Designing a nanobody against a type III secretion protein

A tryptophan sits on a helix of this type III secretion protein from Enterobacterales, amid aspartates, lysines and an arginine. Together with a second tryptophan and a nearby loop, that helix forms the site where the nanobody binds in the model. Every structure and binding outcome described here is a computer prediction, not a measurement.

The target sequence is: MKLPDSLAALESVHVVKMRSDRLILDVAEQRAWCSCFPQGVCIAMDTGLTVSDVDWLQRVCLWFASVPTCVNDSLLVESERLFLLRLNRTTFSTQEWEASLSKQQDIADWLIRFGEKSGLLLHPHSGA

The starting nanobody is: EVQLVESGGGVVQPGGSLRLSCVASRIVFRFYSMAWYRQTPGNQRDWLATIRANGIPTYADSVKGRFTVSRDNAKNTVYLQMNSLRPEDTALYYCRDNILGYWGQGTLVTVSS

In silico complex, binder last:
């Protein structure tokens, strides 16, 4: 698996490790992974939050439903860790990738702050 | 409803400085990344700077080294310090909440010799 050239060109993006089904990245020091499909590229950012509170997760899902600019964003809980997923087009330019990753980081920052306010635990790195 | 109010615009000589402010209400301000944009007539709004919720700033190449973005979470305010102003910096300046997508009304900056 290989990053799109326009994504790989960003100074903030570093490949940390290659797996058969995903690339492990650092994006401006935020741990993430990339999965590539014919129609799109999924970037999953590791929030570091441990999620065991269904009520908290439901409140976040309601927030997402109320924010039209988050239509390409979704949540994944993997091994009790919360990831923020964003679907991107394979044809994005470098400028489009920069804008998309920046927006995804902004949303991840929001999740982290809301999680901290709610007493969720932060863990710095995912082993995935 | 989120409300963003910019202030601090005015008329300044080339090489001068101005500090813009944007006060946010009806959001939990400390959770949101905030950005500054500017617009000249007939053009799209140009991104200038973003300050993340964690306080890390980023800048467009055109203003790097001259403009500084900062935030005061206690005052729900984001600032843009503009130094070494040039005539081409003349524009309507907007702040924006990057997640919800709300815009302020803008504050006019005129740099004229």
């Amino acid at each position: 698996m290989k990053l799109p050239d326009s994504l790989a060109a960003l100074e903030s993006v570093h490949v940390v490790k290659m797996r058969s089904d995903r690339l492990i990245l650092d994006v401006a020091e935020q741990r993430a992974w990339c999965s590539c499909f014919p129609q799109g590229v999924c970037i999953a950012m590791d929030t570091g939050l441990t999620v065991s509170d269904v009520d908290w997760l439901q409140r976040v899902c309601l927030w997402f439903a109320s924010v039209p600019t988050c239509v390409n964003d979704s949540l994944l809980v993997e091994s009790e860790r919360l990831f923020l997923l964003r679907l991107n087009r394979t044809t994005f330019s470098t400028q489009e990738w920069e804008a998309s990753l920046s927006k995804q980081q902004d949303i991840a920052d929001w999740l982290i702050r809301f999680g901290e306010k709610s007493g969720l635990l932060l863990h710095p790195h995912s082993g995935a | 409803e989120v409300q963003l109010v910019e202030s601090g615009g005015g008329v300044v000589q080339p090489g001068g400085s101005l500090r813009l402010s944007c006060v946010a209400s009806r959001i939990v301000f400390r959770f949101y990344s905030m950005a500054w944009y500017r617009q000249t007539p007939g053009n799209q709004r140009d991104w200038l700077a973003t300050i993340r919720a964690n306080g890390i700033p980023t800048y467009a190449d055109s203003v790097k080294g001259r403009f500084t973005v900062s935030r005061d979470n206690a005052k729900n305010t984001v600032y843009l310090q503009m130094n070494s102003l040039r005539p081409e910096d003349t524009a309507l300046y907007y702040c924006r909440d990057n997640i919800l997508g709300y815009w302020g009304q803008g504050t006019l900056v005129t740099v004229s010799s």

Residues are numbered sequentially along each chain, not by an antibody scheme. All edits are to the binder, in its three binding loops, CDR1, CDR2 and CDR3.

The first round puts glutamate in place of Gly101, a CDR3 residue with no steady target contact. Introduced into the binder, this edit improves the predicted affinity. Glu101 lies against the target's Thr69 and forms a salt bridge with its Lys103, and the backbone of the binder's Ile99 gains a hydrogen bond to the same lysine. The acid probably helps by pairing with a charge that glycine leaves unused. The edit is carried forward.

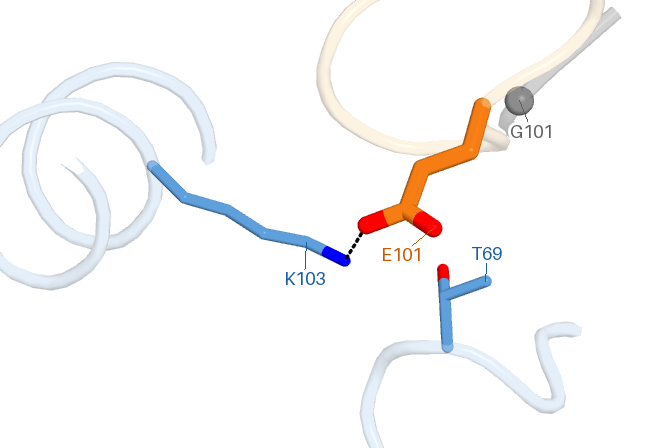
Glutamate in place of Gly101 beside the target's Thr69 and Lys103, with the old residue gray, the new one orange and target residues blue. These views use one predicted model apiece and draw its polar contacts as dashes; the text goes by what most predictions agree on, which may be fewer bonds.

Next comes aspartate in place of Ile99. This CDR3 side chain nestles against the target's Trp63, Asp106, Ile107 and Trp110, while its backbone bonds to Thr69 and Lys103. With the aspartate in place, the target is predicted to be engaged far worse than by the best design so far. No reliable binding arrangement emerges. A likely reason is the cost of burying a charge in a mostly hydrophobic pocket, next to another acid. Ile99 stays.

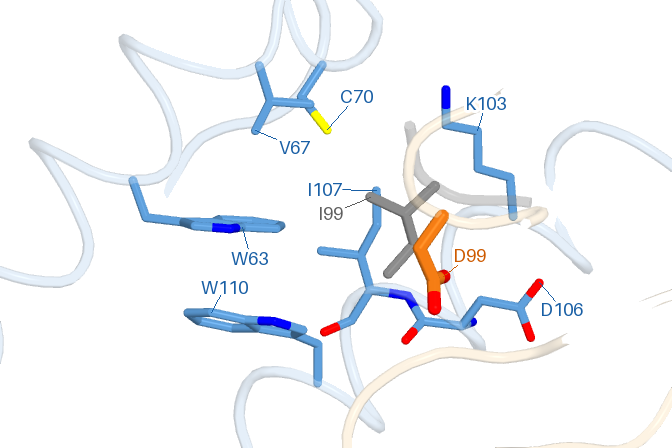
Aspartate in place of Ile99, laid onto the earlier pose among the target's Trp63, Ile107, Trp110 and Asp106.

The third round tries lysine in place of Ser33, a CDR1 residue that touches and hydrogen-bonds to the target's Asp106. Against the best design so far, the lysine variant is at a disadvantage in predicted binding. Lys33 does form a salt bridge with Asp106, and the binder's Ala53 gains contact with the target's Arg113. However, the binder's Tyr32 loses its hydrogen bond to Trp110, and its Arg52 no longer rests on Gln105. The long side chain seems to disturb its neighbours more than the salt bridge can repay, and serine is retained.

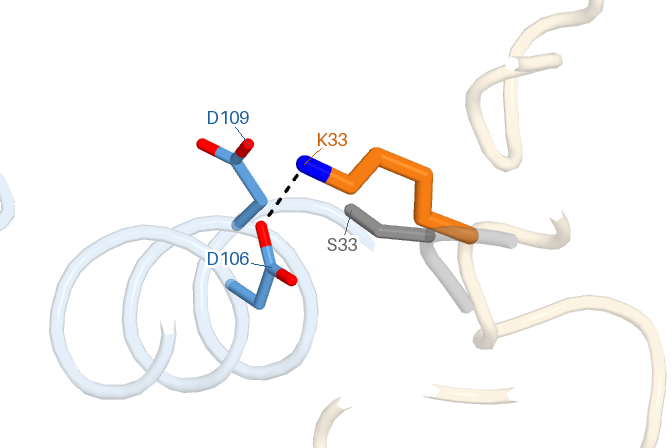
Lysine in place of Ser33, with the target's Asp106 and Asp109.

Valine in place of Phe31 follows. This CDR1 ring lies across the target's Trp110, Arg113, Phe114 and Lys117. The edit severely compromises the predicted affinity, and the model cannot place the variant with confidence. Valine is hydrophobic too, but probably too short to cover the aromatic rings and long side-chain stems that phenylalanine reaches. The edit is dropped.

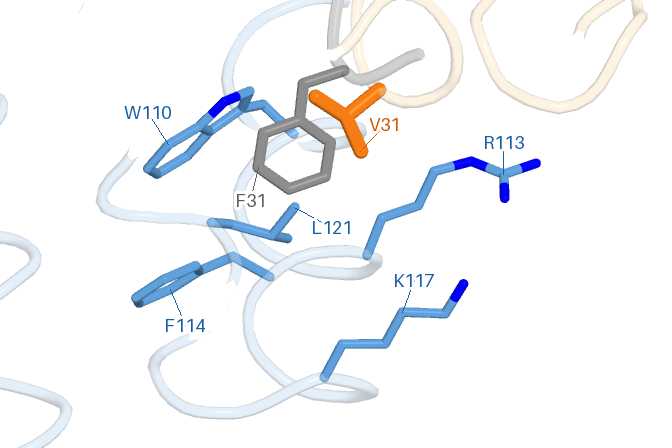
Valine in place of Phe31, with the target's Trp110, Arg113, Phe114 and Lys117.

The fifth round puts arginine in place of Ser33, the hydrogen-bond partner of the target's Asp106. The variant is expected to engage the target far less well than the best design so far, and it has no dependable pose. Taken with the lysine result, this suggests that there is little room here for a long side chain, even one whose charge complements the target. Serine remains.

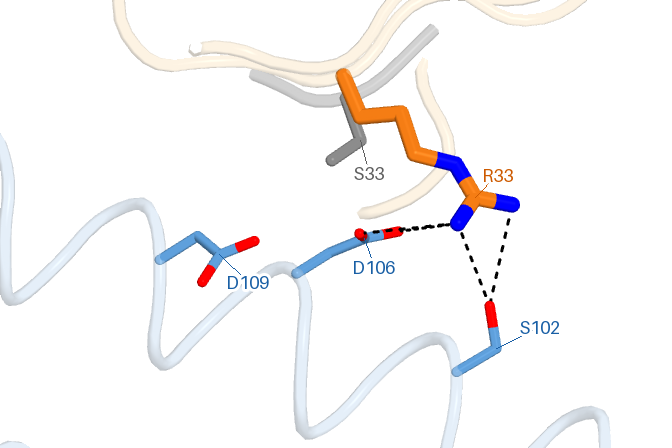
Arginine in place of Ser33, near the target's Ser102, Asp106 and Asp109.

The next edit is valine in place of Tyr32, a CDR1 residue that both leans on the target's Trp110 and hydrogen-bonds to it. In predicted binding, the best design so far holds a large advantage. The variant's position on the target is uncertain. Valine offers neither a broad ring nor a hydroxyl, and either loss could be responsible. The tyrosine is kept.

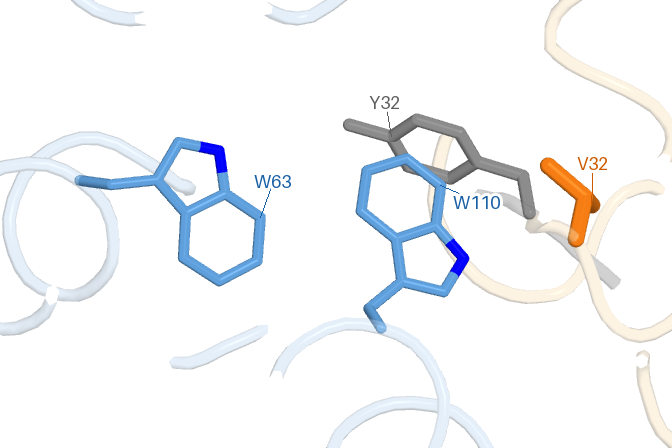
Valine in place of Tyr32, beside the target's Trp63 and Trp110.

Round seven tests serine in place of Ala53 in CDR2, whose side chain only grazes the target's Asp109 and Arg113. Introduced into the binder, the serine leaves the predicted affinity about the same. It brushes the same residues just as lightly, so its hydroxyl apparently finds no useful partner. The best design so far keeps alanine.

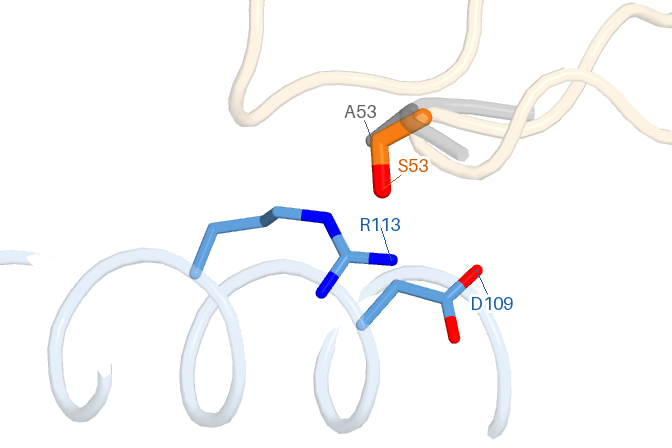
Serine in place of Ala53, with the target's Asp109 and Arg113.

Aspartate in place of Tyr32 again changes the ring that rests on the target's Trp110. With this edit, modelled engagement is far worse than for the best design so far, and no convincing complex forms. Aspartate can accept hydrogen bonds, but a short, charged group is probably a poor substitute for an aromatic face against tryptophan. The edit is discarded.

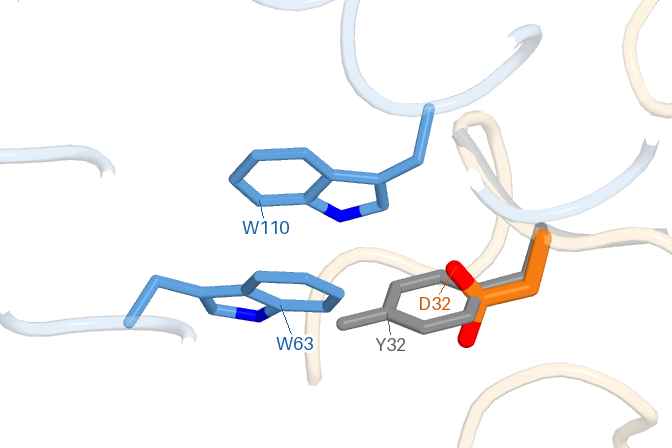
Aspartate in place of Tyr32, laid onto the earlier pose next to the target's Trp63 and Trp110.

Round nine puts arginine in place of Asn54, a CDR2 residue that makes only glancing contact with the target's Arg113. Compared with the best design so far, the variant has the advantage in predicted binding. Arg54 lies along the target's Asp109 and forms a salt bridge with it, although the binder's Arg52 loses contact with Gln105. Unlike position 33, this spot at the edge of the interface seems to have room for a long side chain to reach an acid. Arg54 joins Glu101 in the design.

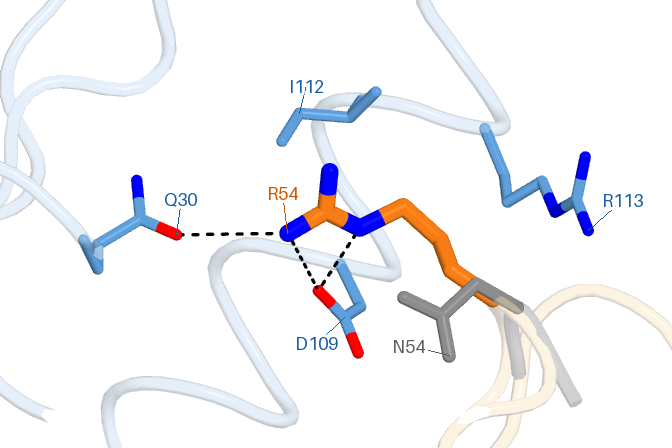
Arginine in place of Asn54, with the target's Asp109, Ile112 and Arg113.

Then comes isoleucine in place of Tyr32, which in the current design rests on the target's Trp110 and hydrogen-bonds to both Trp63 and Trp110. The edit sharply lowers the predicted affinity, and the model settles on no trustworthy pose. Neither a hydrophobic side chain nor a small polar one has stood in for tyrosine, which suggests that the site needs its combination of ring, reach and hydroxyl. Tyr32 stays.

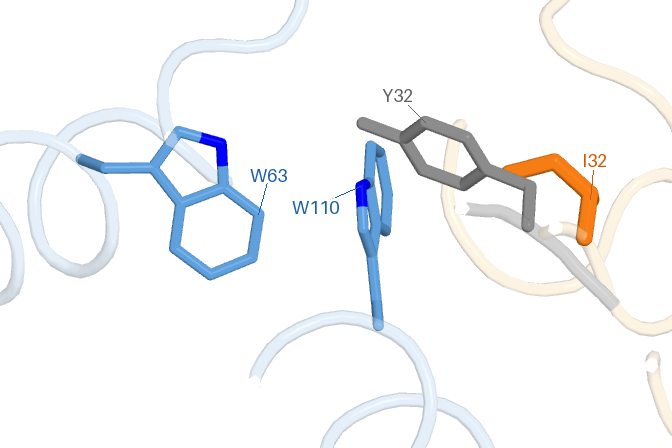
Isoleucine in place of Tyr32, with the target's Trp63 and Trp110.

Round eleven repeats valine in place of Phe31, now with Arg54 present and the ring still spanning the target's Trp110, Arg113, Phe114 and Lys117. With valine in place, the target is predicted to be held far less well than by the best design so far. This time the contacts can be read. Val31 reaches Trp110 and Arg113 but not Phe114 or Lys117, and the backbone of the binder's Ala53 loses its hydrogen bond to Arg113. This supports the idea that valine is too small, and the edit is dropped.

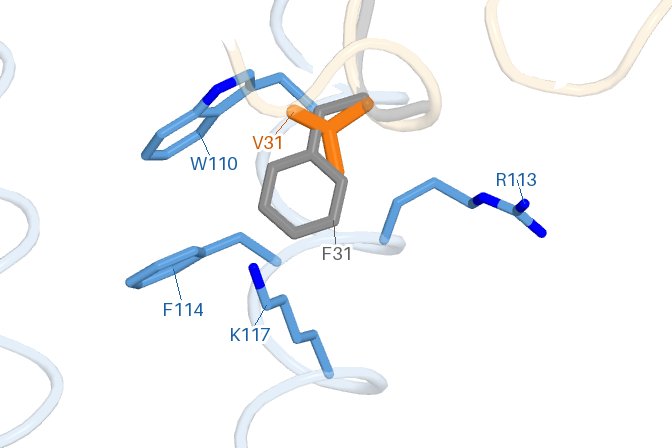
Valine in place of Phe31 in the Arg54 design, facing the target's Trp110, Arg113, Phe114 and Lys117.

Tryptophan in place of Phe31 sets a larger ring against that same patch of the target's helix. The comparison of predicted binding strongly favors the best design so far. Trp31 touches all the residues that phenylalanine does, but the hydrogen bond from the binder's Ala53 to the target's Arg113 is lost, and the binder's Arg30 comes close to the like-charged Lys117 of the target. The extra bulk may shift the surrounding loops, so the position seems to demand a particular shape as well as coverage. Phenylalanine is retained.

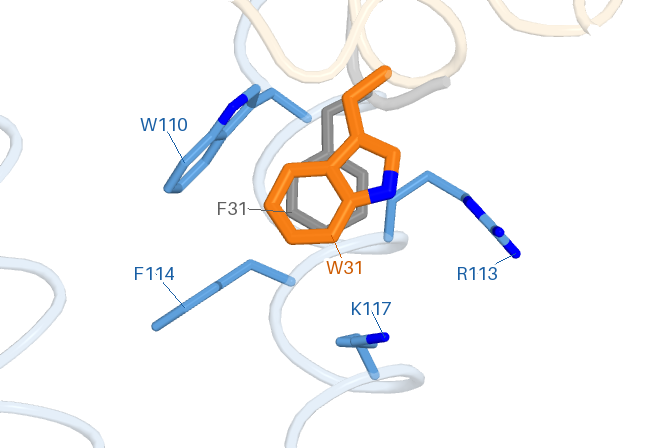
Tryptophan in place of Phe31, with the target's Trp110, Arg113, Phe114 and Lys117.

Round thirteen tries asparagine in place of Arg30, a CDR1 residue that only skims the target's Arg113 and Lys117. Introduced into the binder, it greatly weakens the predicted affinity. The variant has no well-defined pose, a result that the arginine's faint contacts do not explain. The edit is not kept.

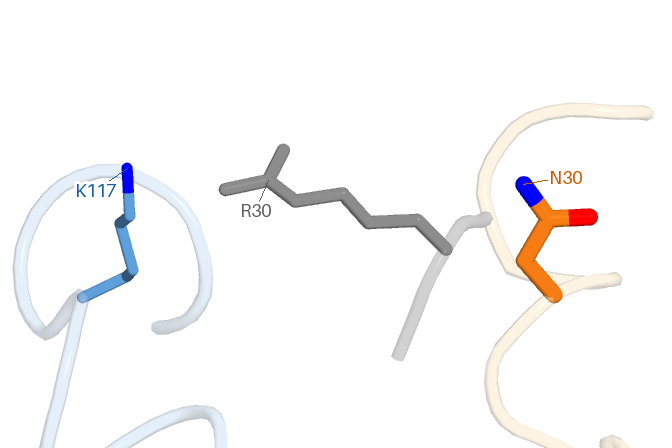
Asparagine in place of Arg30, near the target's Lys117.

The following round puts proline in place of Phe31, the ring covering the target's Trp110, Arg113, Phe114 and Lys117. The variant is computed to engage the target far worse than the best design so far, and it cannot be placed reliably. Proline lacks the reach of phenylalanine and also restricts the backbone, which may reshape CDR1. Phe31 remains.

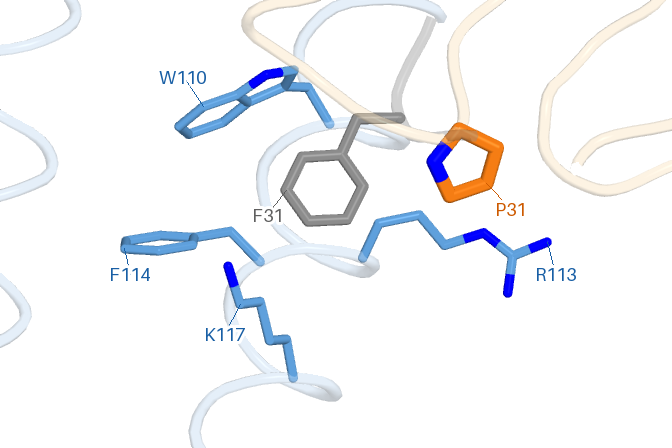
Proline in place of Phe31, laid onto the earlier pose by the target's Trp110, Arg113, Phe114 and Lys117.

Serine in place of Arg30 returns to the side chain at the fringe of the target's Arg113 and Lys117. Against the best design so far, the advantage in predicted binding goes to the variant. Ser30 itself hardly meets Arg113, but the binder's Arg54 gains a backbone hydrogen bond to the target's Asp109 and settles against Arg113. Removing a positive charge near basic target residues may help, yet asparagine removes it too, so charge cannot be the whole explanation. Serine's small size or backbone preferences may let the loops seat better. Ser30 is carried forward.

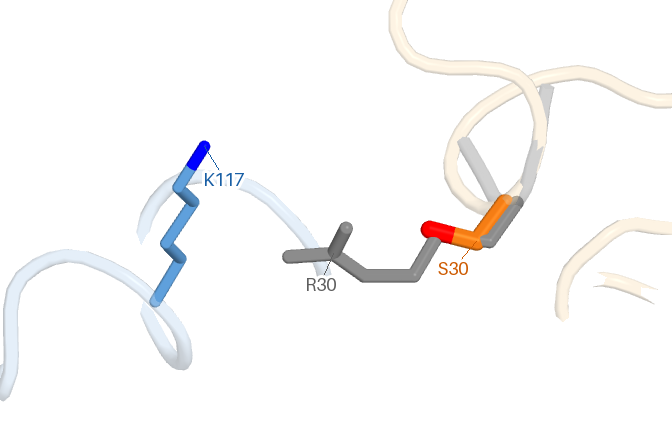
Serine in place of Arg30, near the target's Lys117.

Round sixteen puts valine in place of Ile99, in the pocket formed by the target's Trp63, Asp106, Ile107 and Trp110. The predicted affinity is essentially conserved. Val99 no longer reaches Trp110, but it keeps the other pocket contacts and the backbone bonds to Thr69 and Lys103, and the binder's Asn98 gains a backbone hydrogen bond to Lys103. The pocket appears to tolerate a slightly smaller side chain that is still hydrophobic. With no clear gain, isoleucine stays.

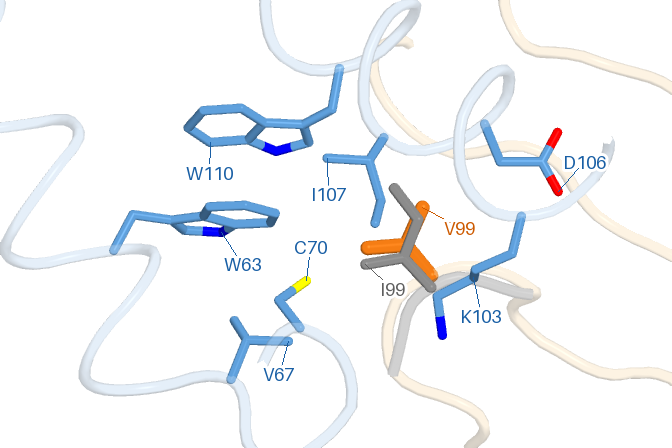
Valine in place of Ile99, among the target's Trp63, Asp106, Ile107 and Trp110.

The best design overall carries Ser30, Arg54 and Glu101. It is predicted to bind far better than the starting nanobody, and its interface is modelled with confidence.

Its sequence is: EVQLVESGGGVVQPGGSLRLSCVASRIVFSFYSMAWYRQTPGNQRDWLATIRARGIPTYADSVKGRFTVSRDNAKNTVYLQMNSLRPEDTALYYCRDNILEYWGQGTLVTVSS

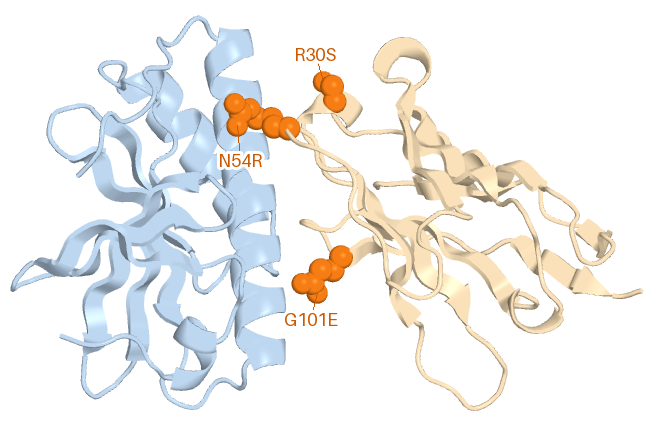
The final complex, with the target pale blue, the binder pale orange and the side chains that differ from the start as orange spheres.

The predictions favor a binder that gathers closely fitting, mostly hydrophobic side chains around the target's Trp110. That means phenylalanine at binder position 31, extending to the target's Phe114 and Lys117; tyrosine at 32, bonding to both target tryptophans; and isoleucine or valine at 99, in the pocket by the target's Trp63 and Ile107. Beside this core, the binder's small Ser33 and its Asn98 hydrogen-bond to the target's Asp106, and its Leu100 rests on Val67.

At the rim, the predictions favor complementary charges where there is room for them: the binder's Glu101 for the target's Lys103, and its Arg52 and Arg54 for Asp109. Serine is the preferred residue of those tried at position 30, while alanine and serine do about equally well at 53. The edits to avoid are an acid at 99, a long basic side chain at 33, a smaller or larger residue at 31, loss of the tyrosine at 32, and asparagine at 30.